# Designing a minibinder for a poppy pentacotripeptide-repeat protein

A tyrosine on one of the target's helices is the landmark of this site, with nonpolar side chains nearby and a glycine-containing loop to one side. The target is the pentacotripeptide-repeat region of a PRORP domain-containing protein from Papaver somniferum, and the binder is a 70-residue minibinder. All structures and binding effects described here are predictions, and none has been measured.

Target sequence: MLKWNCTPDVVSYNAIIDIICKGGLLDQALYLFSGMLRDLNVVPDVVAYNILIKEFGNLGRIKEANKLFDEMHDEMMDLGISPNTVTFKLLIDSHYKDGMAEDAWGLFELIDKIKISPDQFIYDSMMNGVCSEGYLEEAVKLFMSMVDRGLGPYEFSYNILIDGYCKIHKSG

Starting binder: SKSDEELLELLAKFYDAFLEYVAEEAEAEDEEEDDDDDDDDEDEEEYEEKEEQRKRFRERLREAMEEYNQ

A model of the two together, with the target as the first chain:
Amino acid sequence: MLKWNCTPDVVSYNAIIDIICKGGLLDQALYLFSGMLRDLNVVPDVVAYNILIKEFGNLGRIKEANKLFDEMHDEMMDLGISPNTVTFKLLIDSHYKDGMAEDAWGLFELIDKIKISPDQFIYDSMMNGVCSEGYLEEAVKLFMSMVDRGLGPYEFSYNILIDGYCKIHKSG
Amino acid sequence: SKSDEELLELLAKFYDAFLEYVAEEAEAEDEEEDDDDDDDDEDEEEYEEKEEQRKRFRERLREAMEEYNQ
Repeated sequence: MLKWNCTPDVVSYNAIIDIICKGGLLDQALYLFSGMLRDLNVVPDVVAYNILIKEFGNLGRIKEANKLFDEMHDEMMDLGISPNTVTFKLLIDSHYKDGMAEDAWGLFELIDKIKISPDQFIYDSMMNGVCSEGYLEEAVKLFMSMVDRGLGPYEFSYNILIDGYCKIHKSG
Repeated sequence: SKSDEELLELLAKFYDAFLEYVAEEAEAEDEEEDDDDDDDDEDEEEYEEKEEQRKRFRERLREAMEEYNQ
């Protein structure tokens, strides 16, 4: 019997986990992820966590997405794995989609505490979330906060405000 | 609380600030001479001028926001 002499690297694990997730086979993706965690030759990176966080978010399983975030944050000092702006964008978007606006604000406030610099895309995610909840004045405050921090360019973010205003007048 | 008309007025003032910023950039480009110099002093001065334009743009947005909050 031939024995495969190839040990999967992190890139191979991430690609397979992503394919399995897109196939709707989350249990198999989690099984493979658990196997990667036990593989002494491989250390998970932020990409593996983000793939699973995205899939839990798509399924509305926000508690499981939050658990993976907490695991990544706890491993930050030991393994050099840390949340990035993609991680926060995925969590913020999924929390708003599930109606958890207060928790999305908590994630937004956490970004600075863990010394990640929020970027334009994080602000855009928050502005979109607040607009979808019908709080356009809060979106304006977020826009001005982004301006005050010198984060630009502002044209896309301004269009979020316009689209939010139009939605208020479009549907009732 | 603010009305839809007050909010629309704020957004219109933001749009006016964008138009003024674009006009200032267009005016600056028209005033540039035919200059092929690779001079570091010119690069630093151009950076400072653009940063001042961005500062004025942000100030116009803040002024509109202050009026809206009154």

That tyrosine is Tyr158. Binder helix 1 runs past it and the target's Leu161, Ile162 and Tyr165, while binder helix 3 covers the target's Val140, Met144 and Val147 and makes polar contacts with Glu137 and Asp148. Each mutant is built from, and compared with, the incumbent, meaning the best design so far.

1. Asp43Ser with Arg62His is computed to be favorable. Binder position 43 lies in a loop and has no lasting target contact in either form. On helix 3, Arg62 forms a salt bridge with the target's Asp148, whereas His62 hydrogen-bonds to it and also lies against Met144. A ring that offers both polar and nonpolar contact plausibly suits this spot, though the replacements are not tested separately. Both are carried forward.

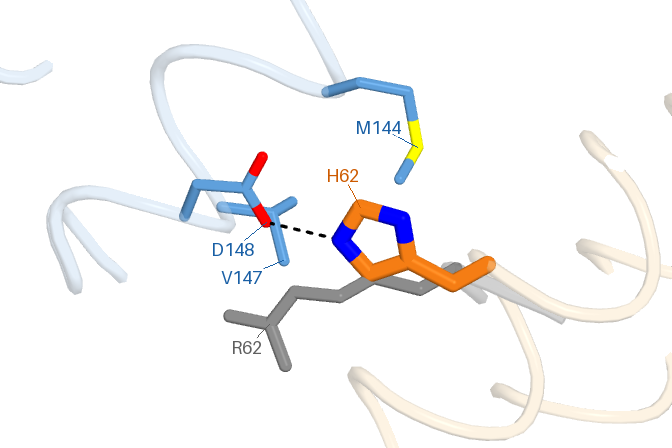
Arg62His beside target Met144, Val147 and Asp148, with the old side chain gray, the new one orange and target residues blue, as in all close-ups. These views use one predicted model apiece and draw its polar contacts as dashes; the text follows the consensus of the predictions, so the two can differ.

2. Leu11Ile, on helix 1, is computed to be unfavorable. Both residues make a backbone hydrogen bond with the target's Tyr158, but leucine nestles against Leu161, Ile162 and Tyr165, while isoleucine meets Leu136, Val140 and Tyr158 instead. Binder Leu7 also loses Tyr165. The isomers differ in where they branch, so shape probably matters here as well as hydrophobicity. Leu11 stays.

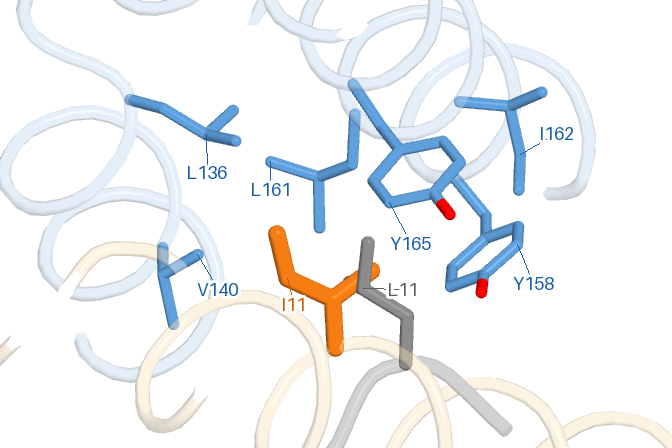
Leu11Ile among target Leu136, Val140, Tyr158, Leu161, Ile162 and Tyr165.

3. For Leu8Ile, Leu10Glu and Met65Phe together, the computed effect is strongly unfavorable. The mutant has no reliably modelled position on the target. In the incumbent, Leu8 rests on the target's Tyr165, Leu10 grazes Val140, and Met65 covers Val140 and Met144. A charge or a rigid ring beside this nonpolar patch could be costly, but no single replacement can be blamed.

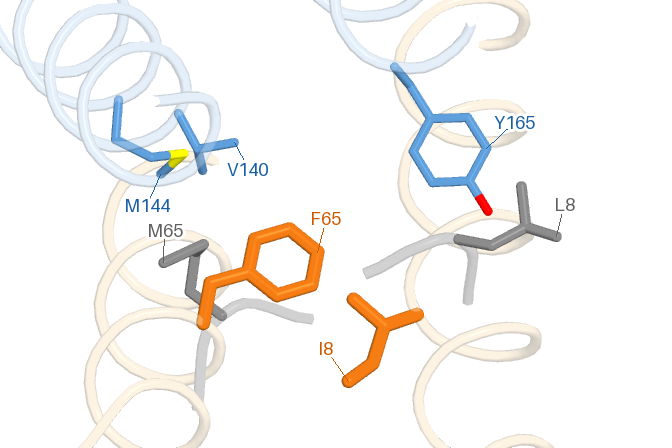
Met65Phe and Leu8Ile, overlaid on the earlier design's pose, with target Val140, Met144 and Tyr165.

4. Pairing Leu8Ile with Leu61Phe is computed to be highly unfavorable. Again the predicted arrangement is too uncertain to show new contacts. Leu61, on helix 3, normally fits against the target's Met144 and Val147, where phenylalanine may be too bulky, although a contribution from position 8 cannot be excluded.

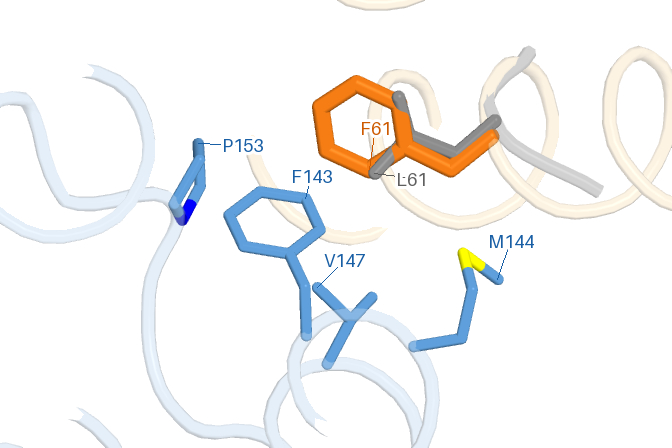
Leu61Phe with target Phe143, Met144, Val147 and Pro153.

5. Asp4Asn is computed to be unfavorable. Near the start of helix 1, either side chain touches and hydrogen-bonds to the target's His169, and binder Tyr68 even gains some packing against Glu137. The replacement removes a negative charge, but the contacts do not explain the setback. The incumbent keeps Asp4.

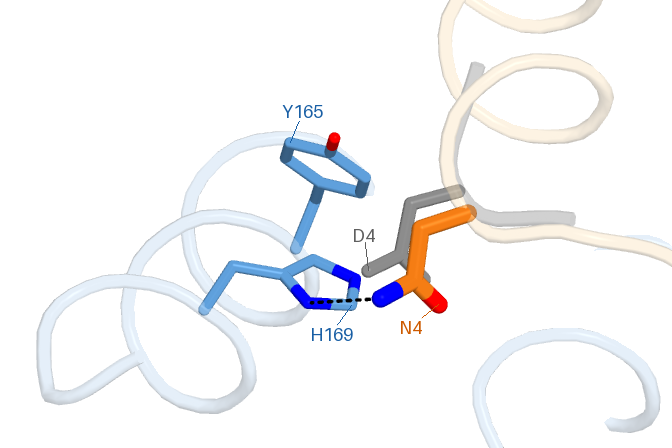
Asp4Asn near target Tyr165 and His169.

6. On its own, Leu61Trp is computed to be very unfavorable. Leucine's fit against the target's Met144 and Val147 gives way to a complex that cannot be modelled with confidence. Together with mutant 4, this suggests that position 61 has room for an aliphatic side chain but not for a large ring.

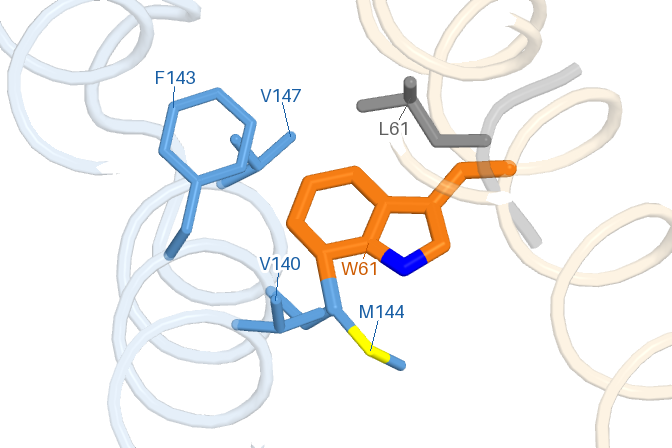
Leu61Trp with target Val140, Phe143, Met144 and Val147.

7. Phe57Tyr with Arg58Tyr is computed to be about neutral. On helix 3, position 57 trades the target's Tyr154 for Pro153. Tyr58 retains arginine's contact with Val147, adds Gly150 and hydrogen-bonds to that glycine's backbone, while binder Leu7 loses Tyr165. Gains and losses may cancel, and neither replacement is kept.

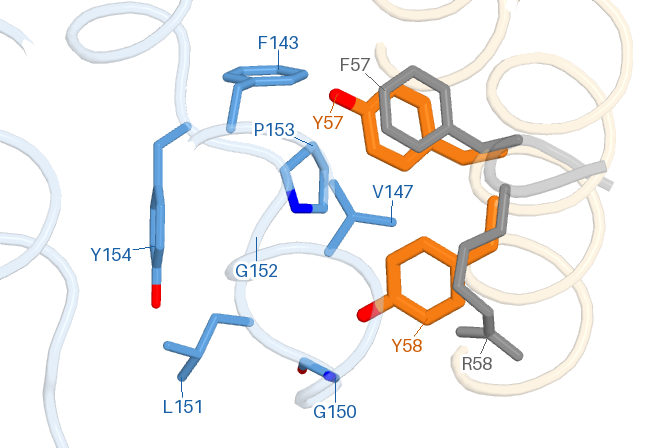
Arg58Tyr and Phe57Tyr beside target Phe143, Val147 and the stretch from Gly150 to Tyr154.

8. With Tyr68Met, predicted binding is essentially unchanged. Tyr68, late in helix 3, hydrogen-bonds to the target's Glu137, whereas methionine finds no steady partner. Binder Lys2 picks up Glu137 through packing and a backbone hydrogen bond, and Leu7 loses Tyr165. The tyrosine's bond seems dispensable or readily compensated, but the incumbent stands.

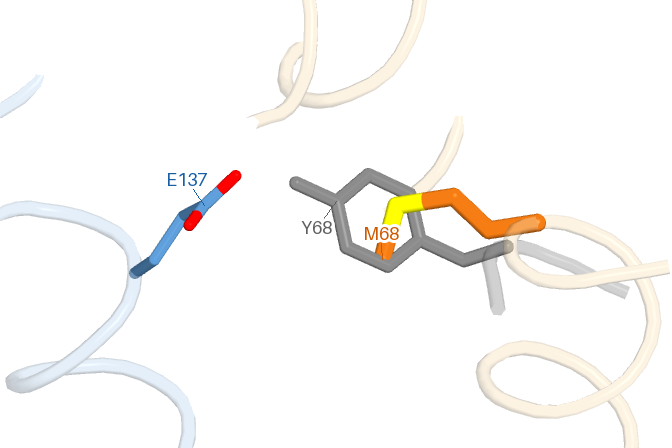
Tyr68Met beside target Glu137.

9. The combination of Leu7Ile, Leu8Asn and Tyr68Phe is computed to be unfavorable. Position 7 still meets the target's Leu136 and Tyr165, and position 8 still meets Tyr165. Phe68 leans on Glu137 but lacks a hydroxyl to bond with it. Since mutant 8 tolerates losing that bond, suspicion falls on helix 1, where isoleucine and a polar asparagine may cover the target less well than leucines. None is retained.

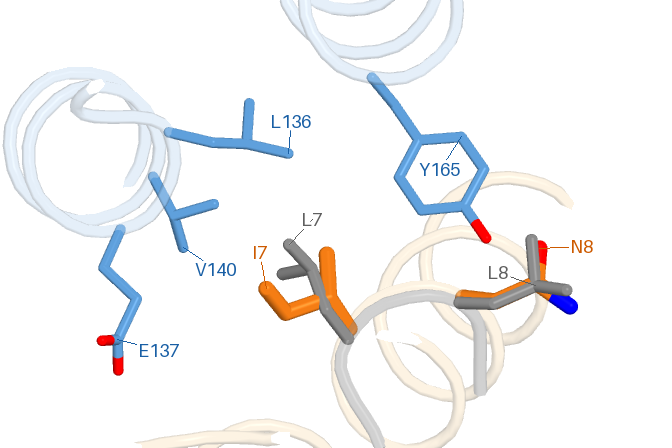
Leu7Ile and Leu8Asn with target Leu136, Glu137, Val140 and Tyr165.

10. Arg54His, on helix 3, is computed to be favorable. Arg54 has no persistent contact with the target. His54 settles against Val147, Gly150 and Leu151 and hydrogen-bonds to the backbone of Gly150, Leu151 and Gly152. Loops often leave backbone groups free to take partners, and a compact polar ring probably engages them at less cost than a long, mobile arginine. This mutant becomes the incumbent.

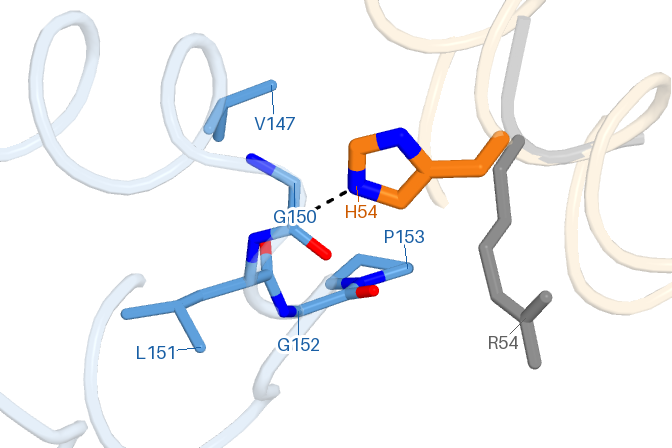
Arg54His with target Val147, Gly150, Leu151, Gly152 and Pro153.

11. Ala12Asp and Tyr21Ser, both on helix 1, are together computed to be strongly unfavorable. No dependable binding geometry emerges. In the incumbent, Ala12 only brushes the target's Tyr158, and Tyr21 lies against Pro153. Aromatic rings pair well with proline, so serine may forfeit a useful contact, but the new charge at position 12 could also be responsible.

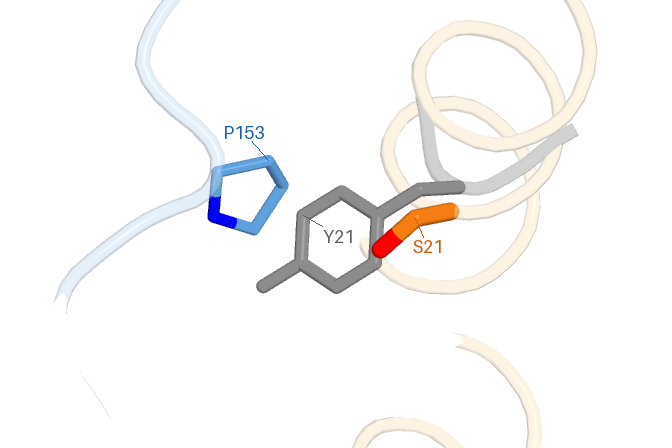
Tyr21Ser beside target Pro153.

12. Making Leu8Ile, Ala12Glu and Tyr15Glu at once is computed to be unfavorable. Ile8 still reaches the target's Tyr165, Glu12 has no stable contact, and Glu15 takes over tyrosine's place against Tyr158, where a carboxylate is probably a poorer partner than a ring. Binder Phe18 gains Tyr154, while His54 loses its bond to Gly150. The mutant is set aside, but because Ile8 permits a defined complex here, the other replacements in mutants 3 and 4 look more suspect.

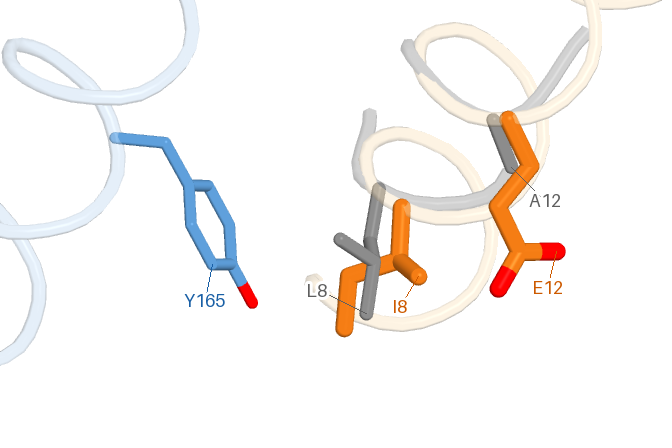
Leu8Ile and Ala12Glu with target Tyr165.

13. The single replacement Phe14His is computed to be highly unfavorable. From helix 1, Phe14 sits among the target's Val140, Phe143, Met144 and Tyr158, and with histidine the binder can no longer be placed confidently. The likely cause is polarity, since histidine's ring nitrogens need hydrogen-bond partners that this oily pocket is poorly equipped to supply.

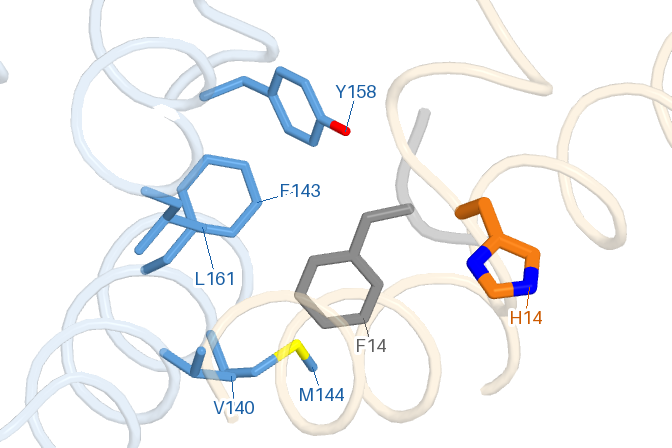
Phe14His, overlaid on the earlier design's pose, with target Val140, Phe143, Met144, Tyr158 and Leu161.

14. Together, Asp4Pro, Leu7Met and Glu51Pro are computed to be favorable. Pro4 gives up the hydrogen bond to the target's His169 but stays against it and makes a backbone hydrogen bond with Tyr165. Flexible Met7 keeps Leu136 and Tyr165 and extends to Glu137 and Val140. Loop position 51 stays clear of the target, and His54 sheds its bond to Gly150. Broader packing and proline's stiffening of the chain may both help, though credit cannot be divided. All three enter the incumbent.

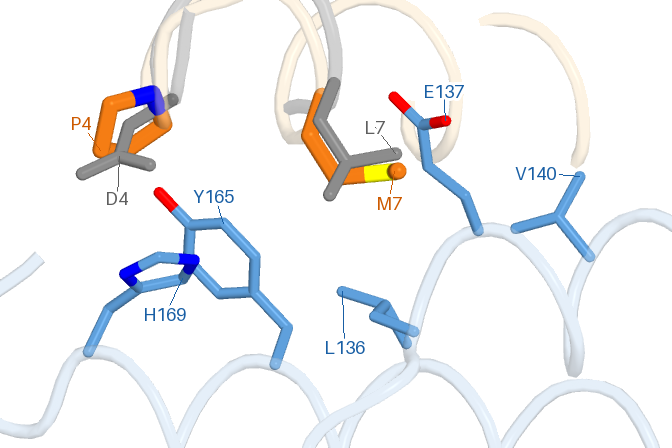
Leu7Met and Asp4Pro with target Leu136, Glu137, Val140, Tyr165 and His169.

15. Phe14Met is computed to make little difference. Methionine holds on to the target's Val140 and Phe143 but not Met144 or Tyr158, and binder Met65 slips off Val140. Read alongside mutant 13, this suggests that the pocket needs nonpolar character more than an aromatic ring. Phe14 remains.

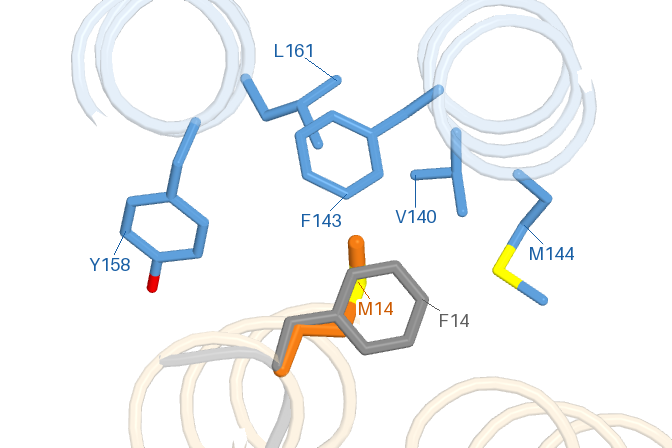
Phe14Met among target Val140, Phe143, Met144, Tyr158 and Leu161.

16. For Tyr15His, His62Tyr and Tyr68Phe, the computed effect is roughly neutral. His15 keeps a ring against the target's Tyr158. Tyr62 preserves both the Met144 contact and the hydrogen bond to Asp148, and Phe68 touches Glu137 without bonding to it. Binder Arg58 gains a salt bridge to Asp148, and Leu10 reaches Val140. These ring exchanges appear tolerable as a set, but are not adopted.

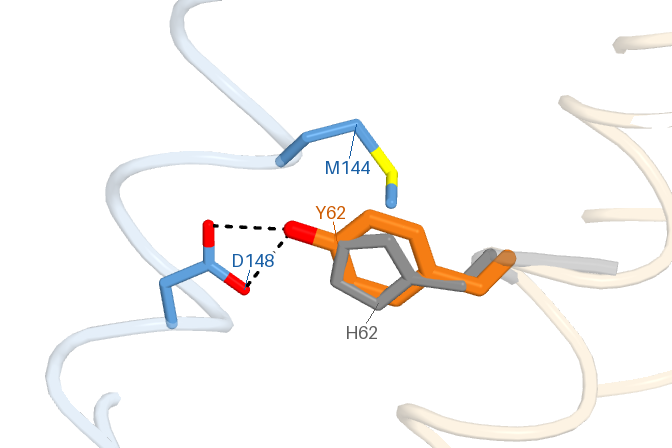
His62Tyr beside target Met144 and Asp148.

The best design overall is mutant 14, which carries Asp4Pro, Leu7Met, Asp43Ser, Glu51Pro, Arg54His and Arg62His. It is computed to be far more favorable than the starting binder, and its interface is modelled with confidence.

Final binder: SKSPEEMLELLAKFYDAFLEYVAEEAEAEDEEEDDDDDDDDESEEEYEEKPEQHKRFRERLHEAMEEYNQ

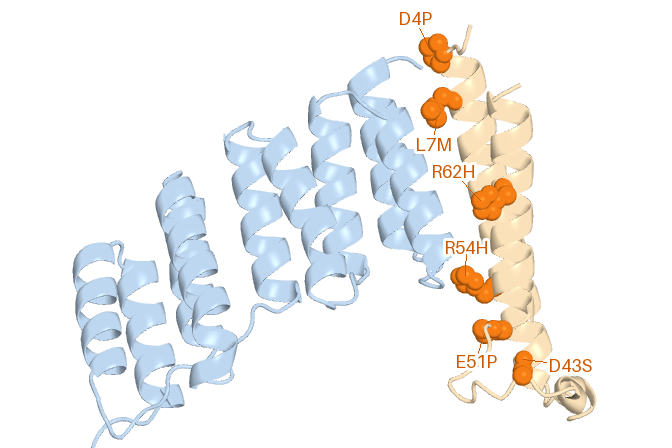
The final complex, with the target pale blue, the binder pale orange and side chains that differ from the start shown as orange spheres.

The predictions favor a closely fitted nonpolar core: leucine at binder position 11 against the target's Leu161, Ile162 and Tyr165, phenylalanine or methionine at 14 against Val140 and Phe143, and leucine at 61 against Met144 and Val147. At the target's Gly150 to Gly152 loop, they favor histidine at 54, bonding to the backbone.

Evidence from combined replacements is less certain. It supports proline at binder position 4, methionine at 7 and 65, leucine at 8, rings at 15 and 21 facing the target's Tyr158 and Pro153, and a hydrogen-bonding ring at 62 spanning Met144 and Asp148. Position 68 is forgiving. The predictions argue against isoleucine at 11, a polar ring at 14, large aromatics at 61 and asparagine at 4 and, more tentatively, against new acidic side chains at 10, 12 and 15.